User: The target is a DUF309 domain-containing protein from Exiguobacterium: MTPFIHYTLLFECHADYFECHEVLEEAWQADGRRHHGYAALIQYAVIHYHLRRDNLIGAKKSLRLLRRKIDIASPYLHELGLDVDSFVAQLDEWPLHTKLPLQQDVRDTVESLKPTFPSTDLSFEQLVHKHLHRDRSEVITERELALLERQRTRNSASPY

The starting minibinder is: MTNDERMVKAFIRVVKKQTGVVLPEEKARILVERVFESSPSFSLYFPNDDSSGYSDDEFERLMFLVFAYSGLKKEELEEALQ

Co-folded model of the target and the binder:
């Protein structure tokens, strides 16, 4: 199962937008942070994450960042199997769609996998508040320590 | 003070602690925005103005991660100042 198919199943079957971002963040890092389609889809999951938590300010900031990525991301998104014209149009439609606009062959693949995709043990409220139950200090500390360890062995001079 | 302003000021403090360089606010804002643009996962941490739960220590720790992700070295920061 490709990262994009996994993202799509999480998105459409569970509405687990936090996990959607985790799946593609891992793939994006493994690709050396070069896949502009992954970057755009991570940003899209973050928009949904904030909207669900009533963070309109965070959602609007995230949507602005996504719109700035669309032109460079478009060929990557097309290659993944997204219907890019529909996707871009949907960014102006409210409420945001809970299904991705897919090219037909990718849609067929996703639908064939849905019956066997594992269900979630989390209720709707638990999915909405998944990140709230984690202490922000602990999450920041864990990422801080991991980055410090990697920075000691890495010599990157600028952001990508 | 807005949360955006708090983040920028925290970034300035982090950069000073890590490199000795004191960034002007406008330069710091541009650098922070550049990191958020280049790494969409940092957007998860955008605060809600209605329920800002971040302490100054939490903003500083977040900006440490932003600085670490940037890969900026002292020499590059000094060149950006002139």
């Amino acid at each position: 199962m490709t990262p994009f198919i996994h993202y799509t199943l999480l998105f459409e079957c569970h509405a687990d937008y936090f996990e959607c971002h985790e799946v593609l963040e891992e793939a994006w890092q493994a690709d050396g942070r070069r896949h502009h389609g992954y970057a755009a889809l991570i940003q899209y999951a973050v928009i949904h994450y904030h909207l669900r938590r009533d963070n309109l300010i965070g959602a609007k900031k995230s949507l602005r960042l996504l719109r700035r990525k669309i032109d460079i991301a478009s060929p990557y998104l097309h290659e993944l199997g997204l219907d890019v014209d529909s996707f871009v149009a949907q960014l102006d439609e409210w409420p945001l769609h809970t299904k991705l606009p897919l090219q037909q062959d990718v849609r067929d693949t996703v639908e064939s996998l849905k019956p066997t995709f594992p269900s979630t043990d989390l209720s709707f409220e638990q999915l909405v508040h998944k990140h709230l139950h984690r202490d922000r200090s602990e999450v920041i500390t864990e990422r801080e320590l991991a980055l410090l360890e990697r920075q000691r062995t890495r010599n990157s001079a600028s952001p990508y | 003070m807005t949360n955006d302003e708090r983040m920028v000021k925290a970034f300035i403090r982090v950069v000073k602690k890590q490199t000795g360089v004191v960034l002007p606010e406008e330069k710091a804002r541009i650098l922070v925005e550049r990191v958020f643009e280049s790494s969409p996962s940092f957007s998860l941490y955008f605060p809600n103005d209605d329920s800002s739960g971040y302490s100054d220590d939490e903003f500083e720790r977040l900006m440490f991660l932003v600085f670490a992700y940037s890969g900026l070295k002292k020499e590059e920061l000094e060149e950006a100042l002139q």

Advisor: Every structure here, and every gain, loss or tie, is computed rather than measured.

User: Suppose the binder gets Q18E/F46M. Gln18, in helix 1, has no steady contact; loop residue Phe46 packs against target Gly58, Lys61 and Leu65. A predicted upgrade?

Advisor: No, a downgrade. Met46 keeps a backbone hydrogen bond to target Asn55 but loses Leu65, while Glu18 makes no lasting contact. Either mutation could be responsible.

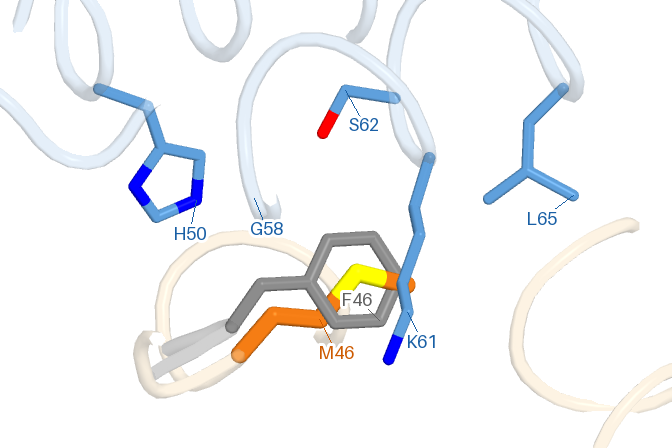
F46M near target Gly58, Lys61 and Leu65, with the old side chain gray, the new orange and target residues blue. In every panel, a dashed line is a polar contact in that particular model; only those that persist from model to model count as bonds in the text.

User: Tyr69, in binder helix 4, grazes target Arg33. Does F46M/Y69E improve on the start?

Advisor: Yes, a predicted improvement, and the new baseline. Met46 behaves as before, while Glu69 forms salt bridges with target Arg33 and Arg150. Complementary charge plausibly helps, though this round doesn't isolate it.

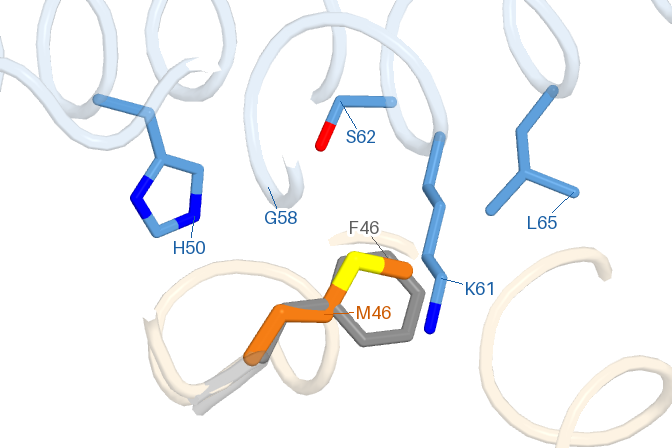
F46M beside target Gly58, Lys61 and Leu65.

User: Tighter or looser after D49A/A68L? Loop residue Asp49 touches target Ile57; Ala68, in helix 4, touches target Leu147.

Advisor: Looser, as modelled. Both replacements keep those partners, but binder Leu65 loses target Ile140. The bulkier Leu68 may disturb nearby packing.

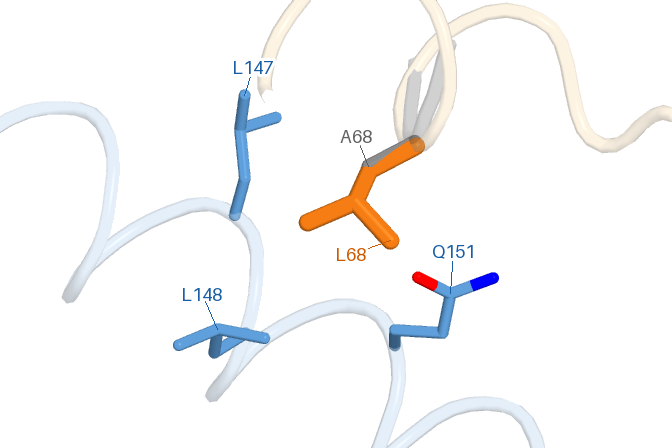
A68L near target Leu147, Leu148 and Gln151.

User: Does Y45F/G53N weaken binding? Tyr45, in helix 3, rests on target Asp135; loop residue Gly53 makes a backbone hydrogen bond with target Arg136.

Advisor: It is predicted to be stronger, in fact, and becomes the baseline. Phe45 packs against target His131, Arg136, Val139 and Ile140, and Asn53 retains the backbone bond. Shedding the hydroxyl may suit this partly hydrophobic patch, but the mutations share the credit.

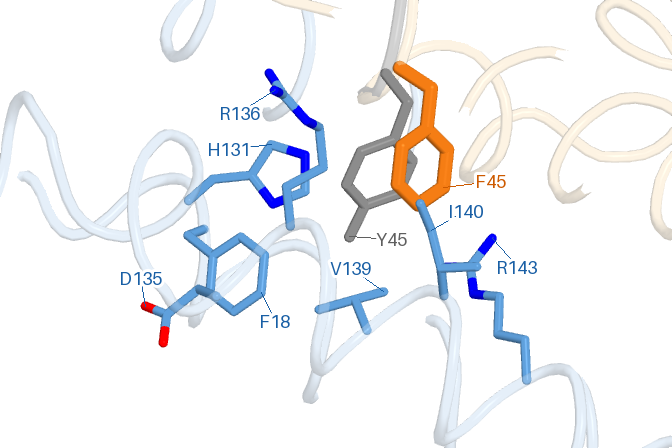
Y45F among target His131, Asp135, Arg136, Val139 and Ile140.

User: Would E37R/E69P be an upgrade? Glu37, in helix 2, pairs with target Arg68 and contacts target Leu65 and Lys69; Glu69 pairs with target Arg33.

Advisor: No, a large predicted downgrade, with no reliable pose to read contacts from. Arginine would face positive charges, and proline could both disrupt helix 4 and remove a salt bridge.

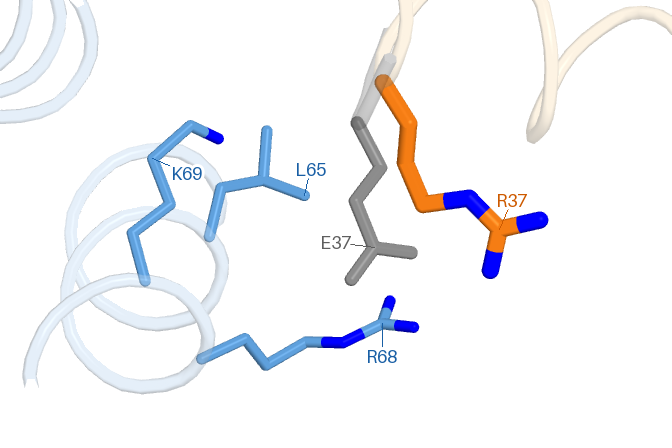
E37R with target Leu65, Arg68 and Lys69.

User: Is L44V/N48L an improvement? Leu44, in helix 3, nestles among target Phe18, His21, Val46 and Tyr49. Loop residue Asn48 hydrogen-bonds to target Asp54's backbone and touches target Asn55.

Advisor: No, a large computed regression. Val44 reaches only target Val46, and Leu48 merely brushes target Arg53 and Asn55. An underfilled pocket and a lost hydrogen bond could both matter.

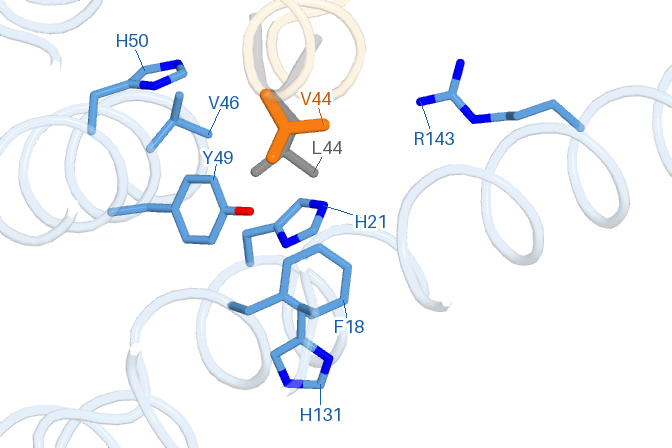
L44V among target Phe18, His21, Val46 and Tyr49.

User: Tighter or looser with S41E/L65E? Ser41, in helix 3, hydrogen-bonds to target Glu25 and Arg143. Binder Leu65, in helix 4, lies against target Arg143 and Glu144.

Advisor: Much looser, by prediction. Glu41 gains a salt bridge with target Arg33, and Glu65 one with target Arg143, but Glu41 also crowds target Glu25. Repulsion and the loss of a hydrophobic side chain may outweigh the new pairs.

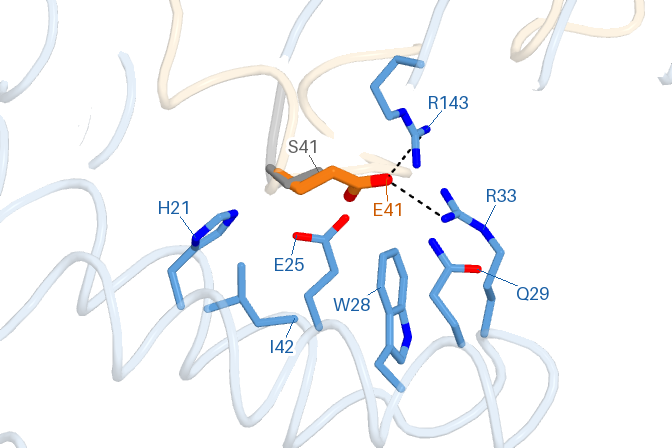
S41E near target Glu25, Arg33 and Arg143.

User: Would N53W/E69W make a weaker binder? Asn53 has its backbone bond with target Arg136, and Glu69 its bridge to target Arg33.

Advisor: Yes, far weaker in the prediction. Trp53 leans on target Arg53, and Trp69 on target Trp28 and Arg33. Added bulk apparently cannot replace the two lost polar interactions.

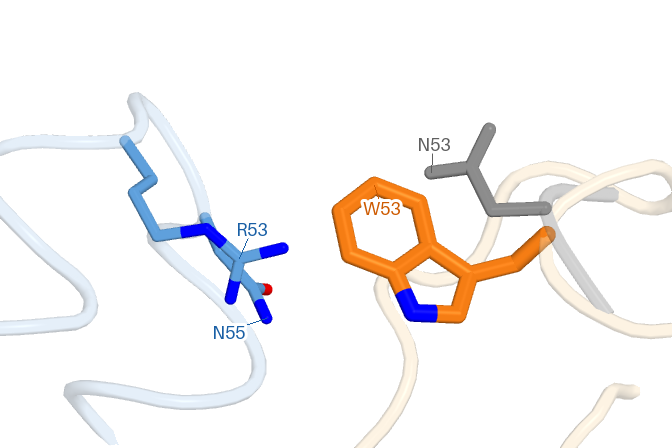
N53W near target Arg53 and Asn55, with the old binder overlaid on the new pose.

User: Suppose L44F goes in alone, where leucine meets target Phe18, His21, Val46 and Tyr49. An upgrade?

Advisor: More of a wash, computationally, so the baseline stays. Phe44 touches the same residues, while binder Asn53 and Glu58 lose their bonds with target Arg136. The pocket seems to accept a ring without rewarding it.

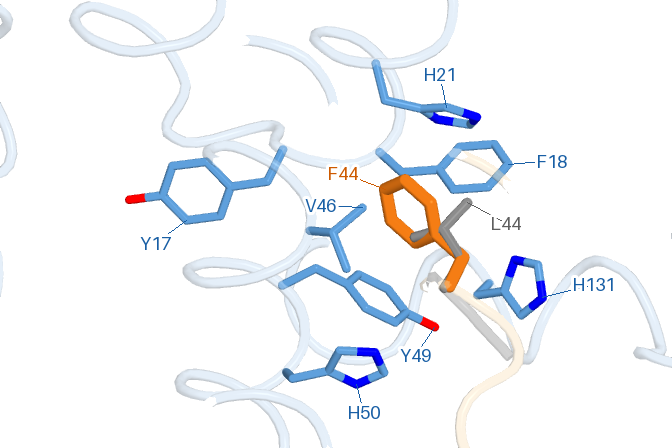
L44F among target Phe18, His21, Val46 and Tyr49.

User: Does Y54Q/E69Y improve things? Loop residue Tyr54 packs against target Arg136, and Glu69 still pairs with target Arg33.

Advisor: No, a steep predicted regression. Gln54 finds no steady partner, and Tyr69 offers Arg33 only a hydrogen bond. Losing the aromatic packing, the charge pairing or both could explain it.

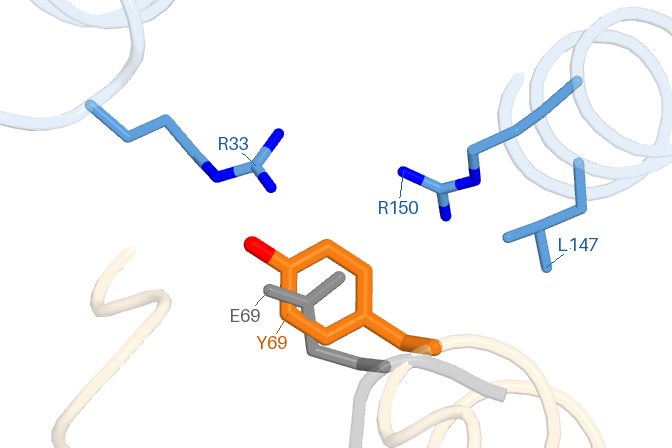
E69Y near target Arg33, Leu147 and Arg150.

User: Tighter or looser after E33D/E69I? Glu33, in helix 2, forms salt bridges with target Arg64 and Arg68, as Glu69 does with target Arg33.

Advisor: Predicted to be much looser, and the pose is too uncertain to assign contacts. Aspartate may be too short to reach its partners, and isoleucine cannot pair with a charge.

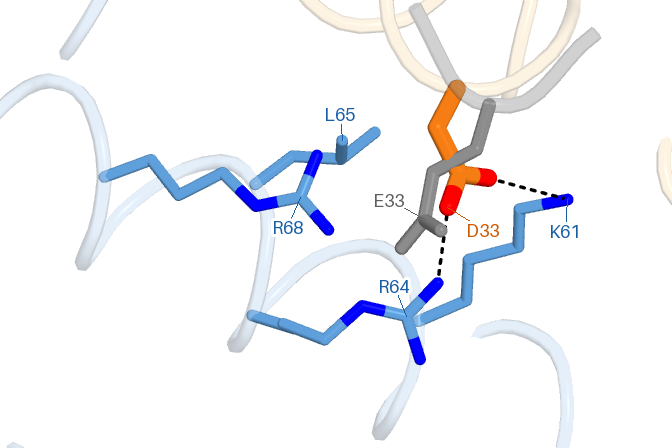
E33D with target Lys61, Arg64, Leu65 and Arg68.

User: I wonder whether F45L/N48E weakens it. Phe45 touches target His131, Arg136, Val139 and Ile140; Asn48 contacts target Asp54 and Asn55.

Advisor: Yes, weaker as modelled. Leu45 keeps only Val139, and Glu48 trades the hydrogen bond to Asp54 for a salt bridge with target Arg53. That bridge may not repay the lost packing and bond.

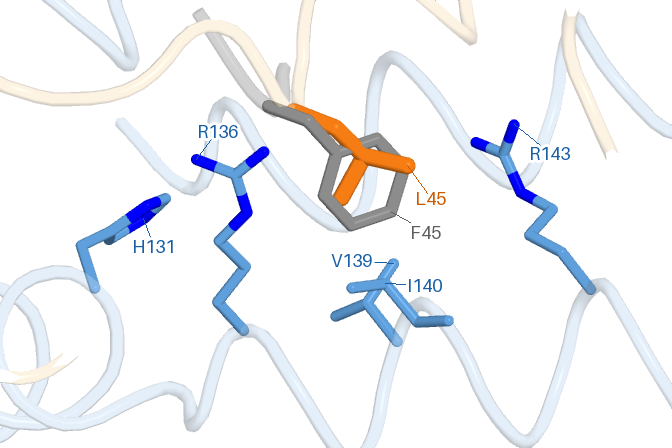
F45L near target His131, Arg136, Val139 and Ile140.

User: Would V32S be an upgrade? Val32, in helix 2, has no steady contact with the target.

Advisor: Yes, a predicted upgrade, and it becomes the baseline. Ser32 has no steady contact either. Binder Glu33 now packs against target Lys61, and binder Arg34 against target Arg68 despite their like charges, while two hydrogen bonds disappear elsewhere. Helix 2 may settle differently, but the contacts don't explain the gain.

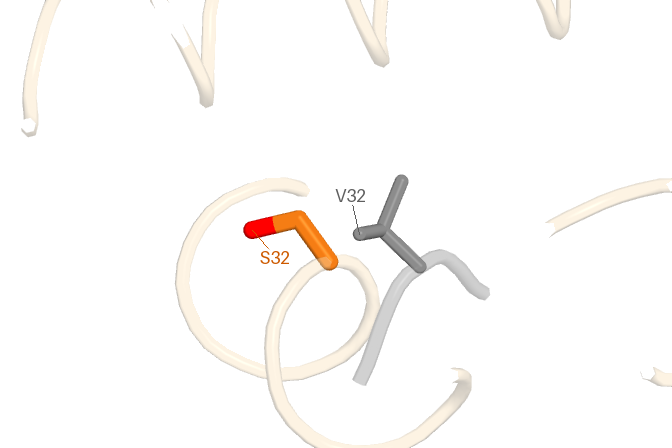
V32S, with no target residue close enough to draw.

User: Is P40F an improvement? Pro40, in helix 3, fits against target Trp28, Ala39, Ile42 and Gln43.

Advisor: No, a large predicted regression. Phe40 loses Gln43 and the binder shifts, breaking the salt bridges from binder Asp4 to target Lys61 and binder Glu33 to target Arg64. The ring is probably too big for this site.

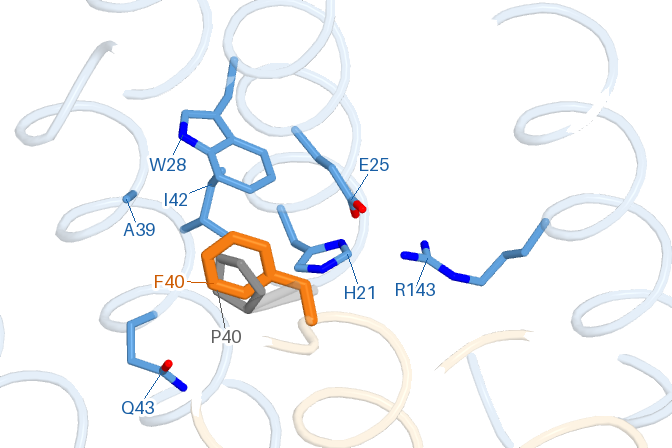
P40F among target Trp28, Ala39, Ile42 and Gln43.

User: Tighter or looser with E37N/S70L? Glu37 pairs with target Arg68; Ser70, in helix 4, has no steady partner.

Advisor: Much looser, by computation. Asn37 touches target Leu65 and makes a backbone bond with target Lys69, but the salt bridge is gone. Leu70 finds no partner. The lost charge is a likely cause, though Leu70 could act indirectly.

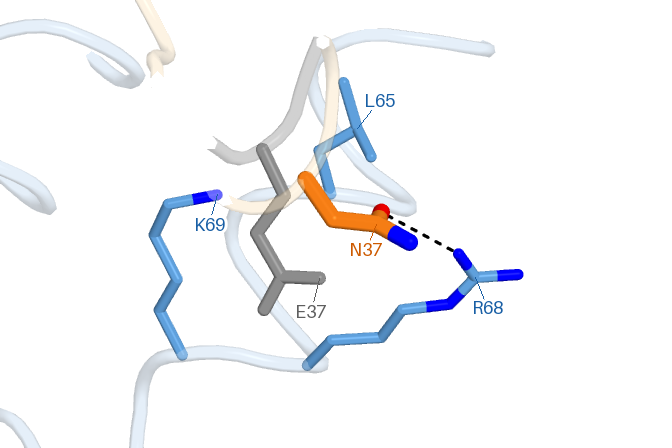
E37N near target Leu65, Arg68 and Lys69.

User: Which design comes out best?

Advisor: The one carrying V32S/Y45F/F46M/G53N/Y69E, predicted to bind far better than the start, with a confidently modelled interface: MTNDERMVKAFIRVVKKQTGVVLPEEKARILSERVFESSPSFSLFMPNDDSSNYSDDEFERLMFLVFAESGLKKEELEEALQ

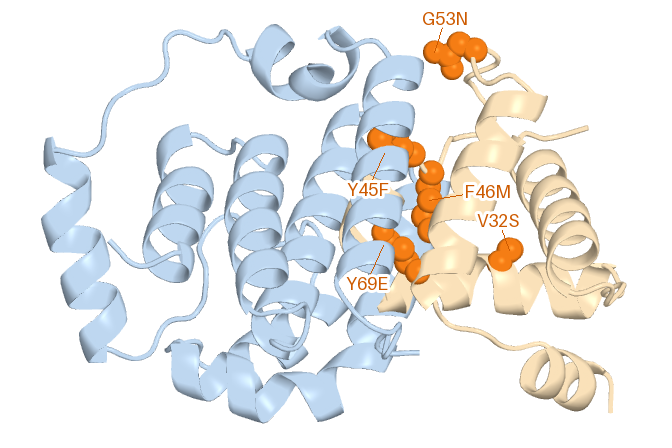
The final complex, with the target pale blue, the binder pale orange and changed side chains as orange spheres.

User: What does this target want from a binder?

Advisor: The predictions favor a snug hydrophobic center on binder helix 3: compact Pro40 against target Trp28 and Ile42, leucine or phenylalanine at 44 in the pocket by target Phe18 and Tyr49, and Phe45 against target His131 and Val139.

Around it, they favor binder glutamates facing target arginines: Glu33 with Arg64, Glu37 with Arg68, and Glu69 with Arg33 and Arg150. The best design also keeps small, polar Ser41 by target Glu25, Asn48 by target Asn55, Tyr54 on target Arg136, and hydrophobic Leu65 on target Arg143 and Leu147. Serine at 32 is favored for unclear reasons.

They argue against a bulky ring at 40, smaller side chains at 44 or 45, an acid beside target Glu25, and giving up the charges at 37 and 69. Apart from the warning at 40, these come from paired mutations, so each position's share remains uncertain.